# Fitting a minibinder to a Halomarina DUF7344 protein

How can one small protein cover an oily patch and also satisfy the charges around it? That is the problem posed by this site on a DUF7344 domain-containing protein from Halomarina, where phenylalanine, leucine and valine lie beside acids and arginines.

Target sequence: MTRPQPSAATVKSPTASHRAISLDDLFEVLSSEWRRRAVRALSTRSEATTAEEFVDTLHAEHGTTTDRSETRLAFHHNHLPRLAQYGIVEYDRETGLVGPGENLSEAASSLAAVAEDGSTPRVEH

Starting binder, 66 residues: SKKALRKLLKELKELEKKAPPEYKEAFKDQIDFVKLAIKLAGSEKAIKKAEKSAKDFKKNYEKLVA

Modelled complex:
Amino acid sequence: MTRPQPSAATVKSPTASHRAISLDDLFEVLSSEWRRRAVRALSTRSEATTAEEFVDTLHAEHGTTTDRSETRLAFHHNHLPRLAQYGIVEYDRETGLVGPGENLSEAASSLAAVAEDGSTPRVEH
Amino acid sequence: SKKALRKLLKELKELEKKAPPEYKEAFKDQIDFVKLAIKLAGSEKAIKKAEKSAKDFKKNYEKLVA
């Protein structure tokens, strides 16, 4: 069994300088089905893992039509950097670790709100 | 304007009701995307992107079932 042993000295937290995400930026980052899947998965499991393990799990859960190698490449070069740019995930390219970012709960709440949408606001009929 | 998005959302929901089961997940994904645009998009560019996505989905689906 192999266990990653990150030291506190090597873990870089992008400080809160990336802060408030605009609604248009949130919409743009959530415009990809794969990025929506990633946000939901990380928010329900809340577990930091290697990026490869995270992507492989998503691929196994959702995508048999997309090649796994292509999915890994898209995540490493596009999806994870994009999510990290807006603080939705923490993605350290040097260690390869992915975990929740400070804006994850806002992104996940937006997705949950539209998934549950089908009702009018508390209007009796 | 988001008026067009709301119209497209209604059309997608109508098509979803008639859609065979194998297309229901694709409809849900597209409907959720349009709902996200209504909730989040503020710029004309973002709104137009969402409109194009929904219109293309509808056209592609209608070709499949025509």
């Amino acid at each position: 069994m192999t266990r990653p042993q990150p030291s506190a000295a090597t873990v870089k937290s992008p400080t809160a300088s990336h802060r408030a995400i605009s609604l248009d930026d949130l919409f743009e980052v959530l415009s990809s089905e794969w990025r929506r899947r990633a946000v939901r998965a990380l928010s329900t499991r809340s577990e930091a893992t290697t990026a490869e393990e995270f992507v492989d799990t998503l691929h196994a859960e959702h995508g048999t039509t997309t090649d796994r190698s292509e999915t890994r490449l898209a995540f490493h070069h596009n999806h994870l950097p994009r999510l990290a740019q807006y603080g939705i995930v923490e993605y350290d390219r040097e260690t390869g670790l992915v975990g929740p970012g400070e804006n994850l709960s806002e992104a996940a709440s937006s997705l949950a709100a539209v998934a549950e949408d089908g009702s009018t606001p508390r209007v009796e009929h | 304007s988001k008026k067009a998005l709301r119209k497209l959302l209604k059309e997608l929901k109508e098509l979803e009701k008639k859609a065979p089961p194998e297309y229901k997940e694709a409809f849900k994904d597209q409907i959720d995307f349009v709902k996200l645009a209504i909730k989040l998009a503020g710029s004309e560019k973002a709104i137009k992107k969402a409109e194009k996505s929904a219109k293309d989905f509808k056209k592609n689906y209608e070709k499949l079932v025509a």

Nothing here is measured; every structure and outcome is a computer prediction. Each round modifies the current lead, initially the starting binder, and substitutions carry forward only when they improve on it.

## L36I and A41K

The binder's L36, in helix 2, nestles among target F27, L30, S110, L111 and V114, while its loop residue A41 touches F27. Are L36I and A41K likely to harm binding?

Yes, harm is predicted, and no reliable pose emerges. Isoleucine's branching may fit poorly, or lysine may be unwelcome beside an aromatic ring.

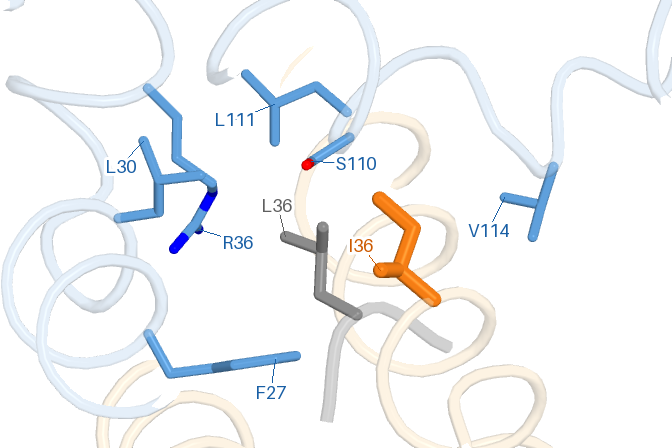
L36I near target F27, L30 and V114, with the old side chain gray, the new one orange and target residues blue. Dashes in these pictures mark polar contacts in a single prediction; some don't hold up in repeat predictions, and the text doesn't count them.

## K35E and K39F

In helix 2, binder K35 hydrogen-bonds to the backbone of target V114 and D117, and K39 rests on target S110. Do K35E and K39F make the association less stable?

Yes, predicted stability falls, leaving the pose uncertain. Glutamate cannot donate lysine's hydrogen bonds, though phenylalanine's bulk could also be responsible.

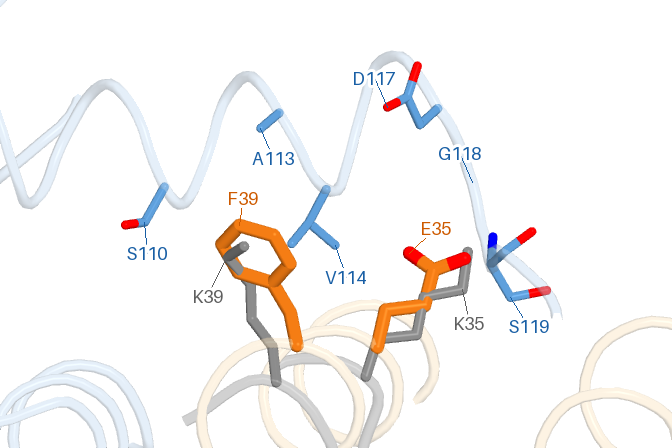
K35E and K39F near target S110, V114 and D117.

## F33M and K39L

Binder F33, in helix 2, lies against target F27 and S31, and K39 against S110. Which way does affinity move with F33M and K39L?

Upward, in the model, and both join the lead. Each keeps its predecessor's partners, while target F27 trades contact with binder A41 and A46 for A50. Flexible methionine may settle better, or leucine may suit the oily patch's edge.

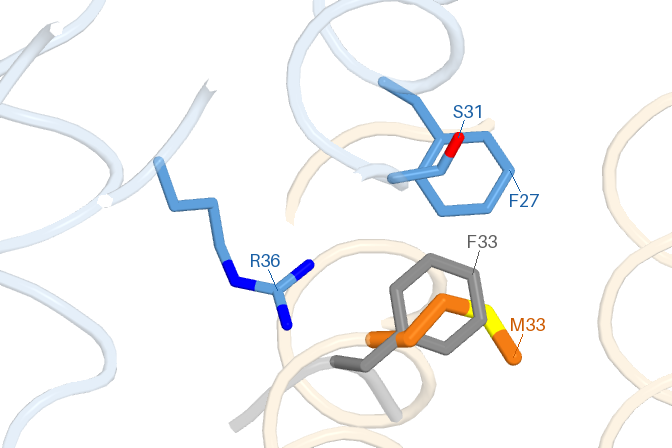
F33M beside target F27, S31 and R36.

## A37L and L40T

In helix 2, binder A37 touches target F27, and L40 meets L26, F27 and S110. Do A37L and L40T give the target a stronger partner?

No, a much weaker one is predicted, without a dependable pose. Leucine might crowd F27, while threonine might leave a gap.

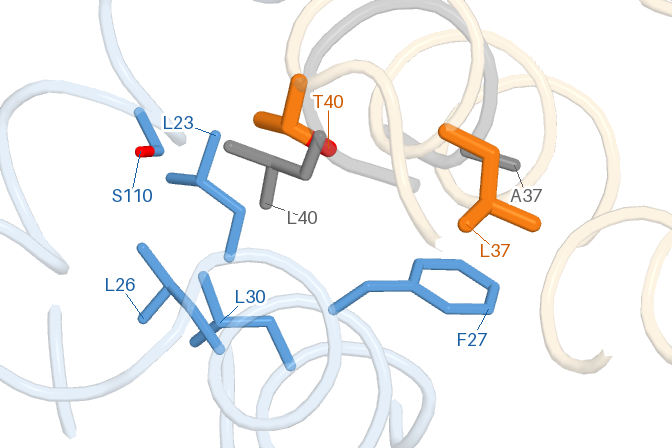
A37L and L40T laid onto the lead's pose near target L26 and F27.

## L39Y and L40Q

Binder L39 and L40 both touch target S110, with L40 also reaching L26 and F27. What do L39Y and L40Q do to affinity?

They lower it sharply in the prediction, and the pose is unresolved. Both bring polar groups toward a largely hydrophobic surface, a possible cost.

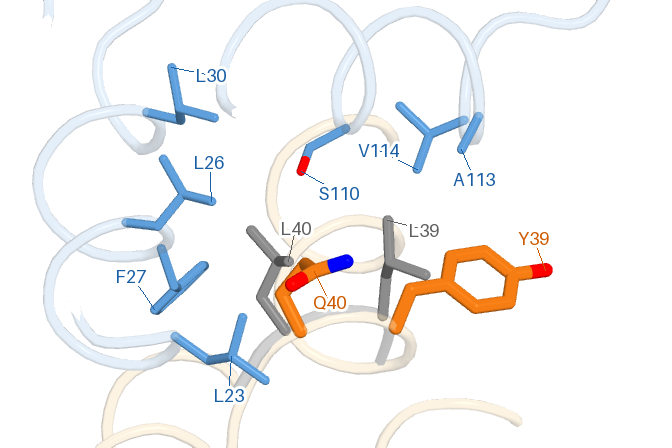
L39Y and L40Q laid onto the lead's pose near target L26, F27 and S110.

## D32G

Binder D32, in helix 2, only grazes target R36 and R40 in the current lead. Is D32G likely to harm binding?

Yes, severe harm is predicted. Glycine just brushes target V114, and binder K35 loses its hydrogen bond to that residue's backbone. Removing a negative charge near arginines may matter, as may glycine's tendency to loosen helices.

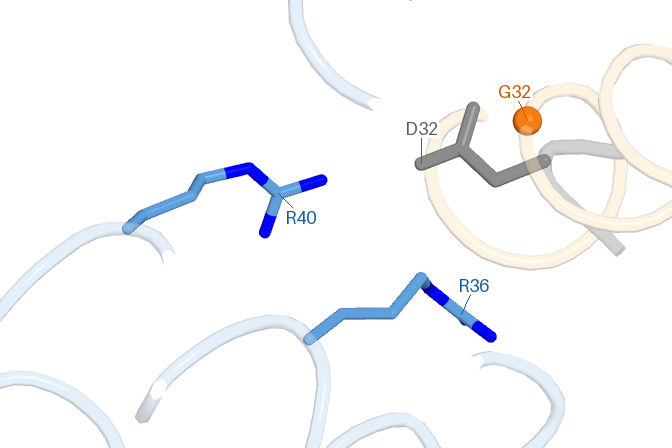
D32G beside target R36 and R40.

## D32N and A37V

Binder D32 sits at the fringe of those target arginines, and A37 against target F27. Do D32N and A37V destabilize the association?

Yes, computed stability drops steeply, and no convincing pose forms. Asparagine removes the charge and valine adds bulk beside the ring; either could be the cause.

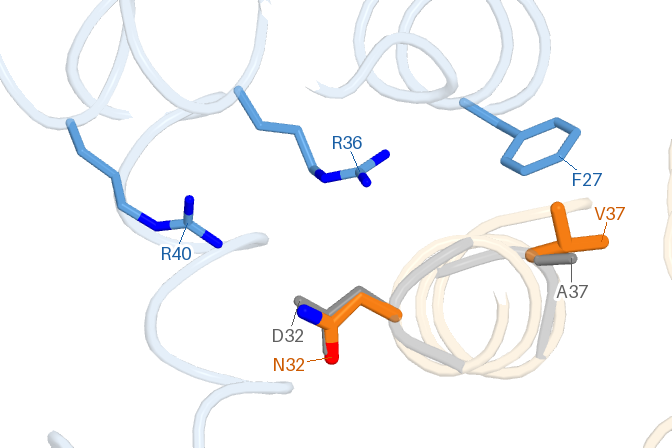
D32N and A37V laid onto the lead's pose near target F27, R36 and R40.

## L40T

Binder L40 contacts target L26, F27 and S110. Where does affinity go with L40T alone?

Far downward, by prediction, with no trustworthy pose. This substitution therefore does damage even without A37L. Short, polar threonine probably cannot fill leucine's space.

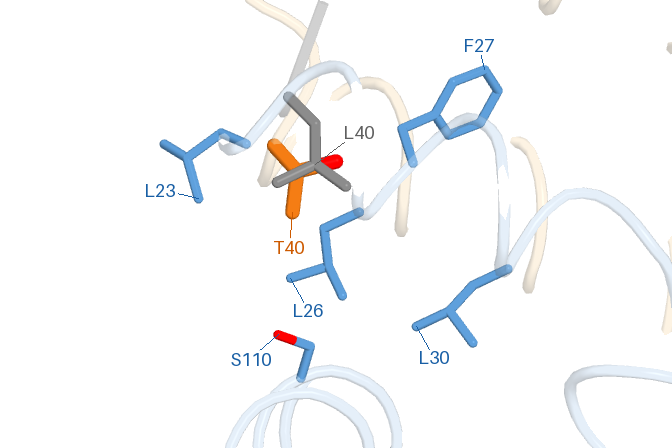
L40T near target L23, L26, F27 and L30.

## K35Y and K49M

Binder K35 touches target V114 and bonds to its backbone, while K49, in helix 3, forms a salt bridge with target E28. Do K35Y and K49M make a stronger partner?

No, a weaker one is expected. Tyrosine lies against target V114 and D117 and bonds to the D117 backbone, and binder D32 gains contact with V114. Methionine finds no lasting partner, so the lost salt bridge may outweigh those gains.

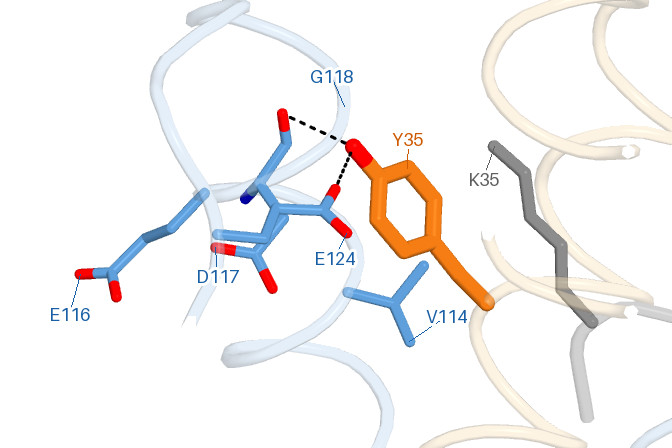
K35Y near target V114 and D117.

## A50K

Binder A50, in helix 3, rests on target F27. What does A50K do to affinity?

It greatly lowers predicted affinity, and the binder finds no assured placement. A long, charged side chain probably fits badly so near the ring.

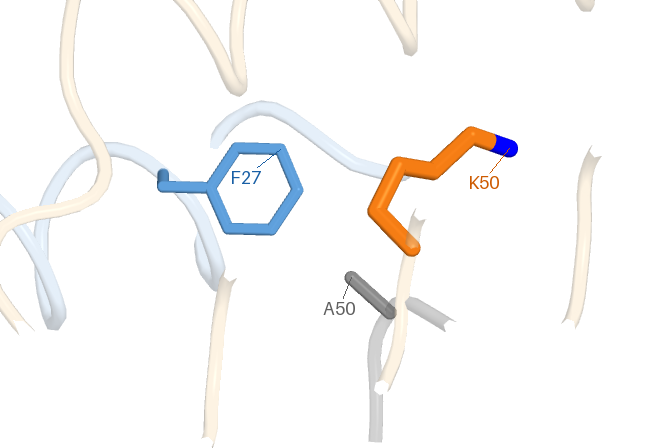
A50K beside target F27.

## D32E

Binder D32 makes only glancing contact with target R36 and R40. Is D32E likely to harm binding?

No, a large benefit is predicted, and E32 enters the lead. It lies along target R36 and forms salt bridges with R36 and R40. The extra methylene apparently brings the same charge within reach, consistent with the poor showing of the uncharged replacements.

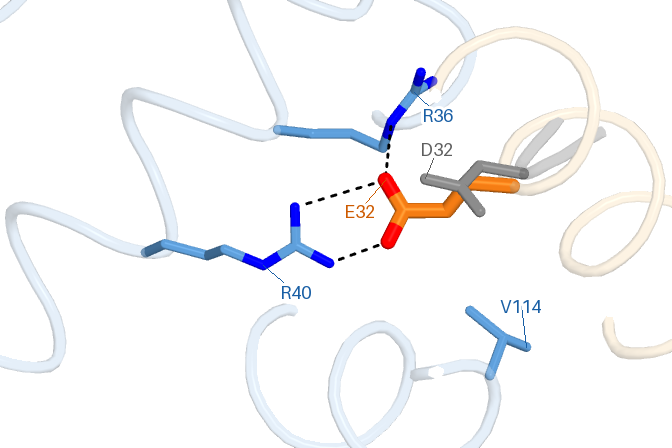
D32E near target R36, R40 and V114.

## D29R and L39M

Binder D29, in helix 2, salt-bridges target R37 and makes a backbone hydrogen bond with R36, despite lying against the like-charged E33. Binder L39 touches target S110 and V114. Do D29R and L39M make the association less stable?

Yes, much less in the model, which gives no firm pose. Arginine may be repelled by the target's arginines, though methionine's contribution cannot be separated.

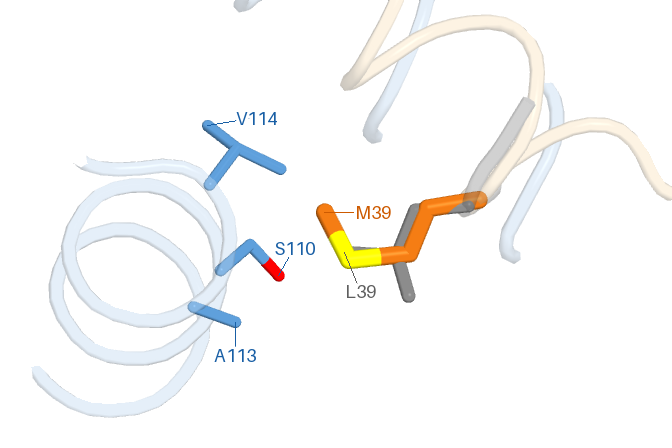
L39M laid onto the lead's pose near target S110, A113 and V114.

## E25L and A50Y

Binder E25, in helix 2, forms a salt bridge with target R37, and A50 touches target F27. Which way does affinity move with E25L and A50Y?

Steeply downward, as computed. Leucine has no steady partner. Tyrosine reaches target F27 and S31, but binder M33 loses F27 and binder S43 loses its backbone bond to target D24. The large ring may be displacing neighboring contacts, on top of the lost salt bridge.

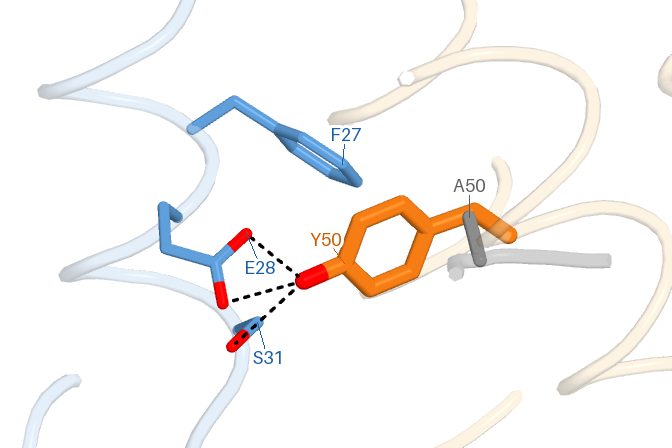
A50Y near target F27, E28 and S31.

## E25K and A46N

Binder E25 pairs with target R37, while A46, in helix 3, skims target D24 and F27. Do E25K and A46N give the target a stronger partner?

Yes, a stronger one is predicted, and both carry forward. Asparagine rests against D24 and F27 and hydrogen-bonds to D24's side chain and backbone, while binder A50 leaves F27. Lysine puts like charge near R37, so asparagine's bonds are the more plausible explanation, although neither substitution is tested alone.

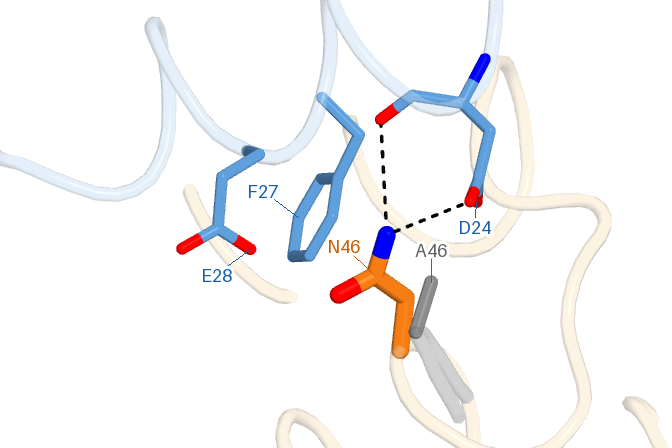
A46N near target D24, F27 and E28.

## L40Q

Binder L40 now contacts target L23, L26, F27 and S110. What does L40Q alone do to affinity?

It cuts predicted affinity heavily, leaving no credible pose. Glutamine has the length that threonine lacks, so their shared weakness is probably polarity in an oily pocket.

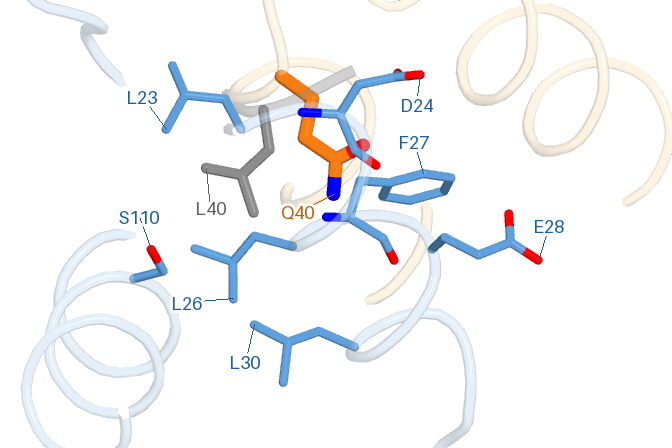
L40Q laid onto the lead's pose near target L23, L26 and F27.

## D29Y

Binder D29 lies beside target E33 and R36 and pairs with R37. Is D29Y likely to harm binding?

Yes, substantial harm is predicted, and the pose becomes indeterminate. Like arginine, tyrosine adds bulk and removes the negative charge, suggesting that aspartate's fit with R37 outweighs any repulsion from E33.

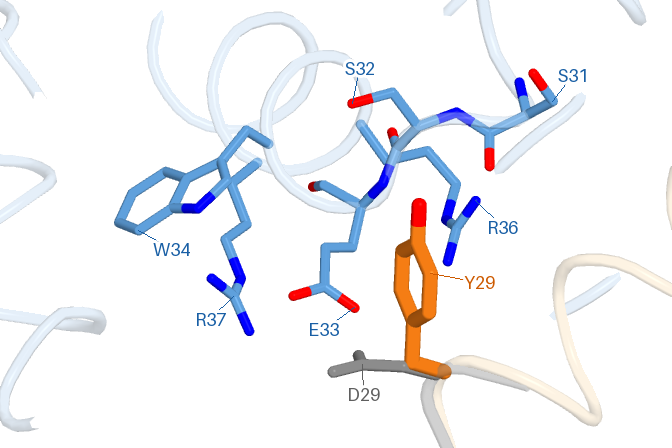
D29Y laid onto the lead's pose near target E33, R36 and R37.

## K25T

Binder K25 holds its positive charge near target R37. Does K25T make the association less stable?

No, predicted stability is about the same, so the lead keeps K25. Threonine hardly reaches R37, and lysine itself appears to contribute little.

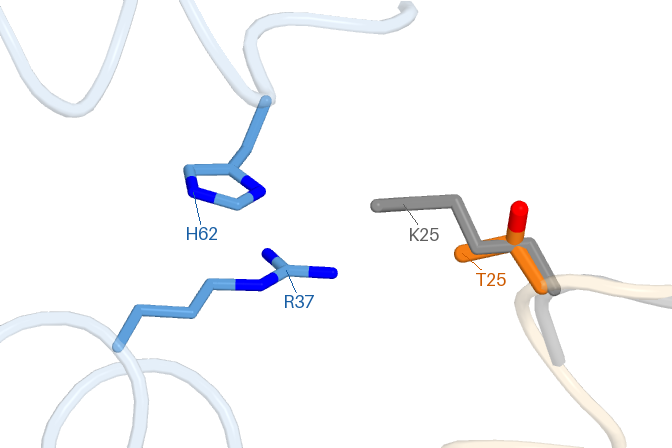
K25T near target R37 and H62.

## What this target wants

The best design carries E25K, D32E, F33M, K39L and A46N. Its modelled interface is confident, and it is predicted to bind far better than the starting binder.

Final sequence: SKKALRKLLKELKELEKKAPPEYKKAFKDQIEMVKLAILLAGSEKNIKKAEKSAKDFKKNYEKLVA

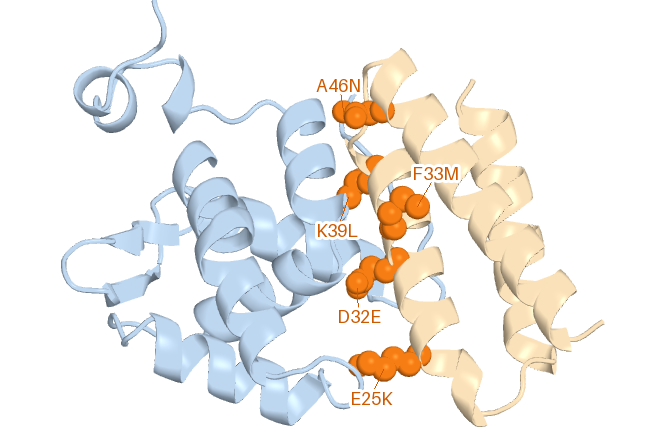
The final complex, with the target pale blue, the binder pale orange and side chains that differ from the start as orange spheres.

The predictions favor a hydrophobic face on helix 2, with binder M33, L36, L39 and L40 covering the patch around target F27 and S110. The evidence is clearest at binder position 40, where polar replacements are costly. Small residues appear to suit binder positions 37 and 50, near F27, though position 37 is never changed alone.

Around that face, they favor well-placed polar groups: binder D29 facing target R37, and a glutamate at binder position 32, long enough to reach target R36 and R40. Binder G42, S43 and N46 hydrogen-bond to target D24. With less certainty, binder K35 and K49 seem worth keeping for the target's V114 backbone and E28, respectively, while binder position 25 accepts lysine or threonine.

Above all, the predictions argue against putting polarity into the oily pocket, crowding target F27, or removing the binder's acids at positions 29 and 32.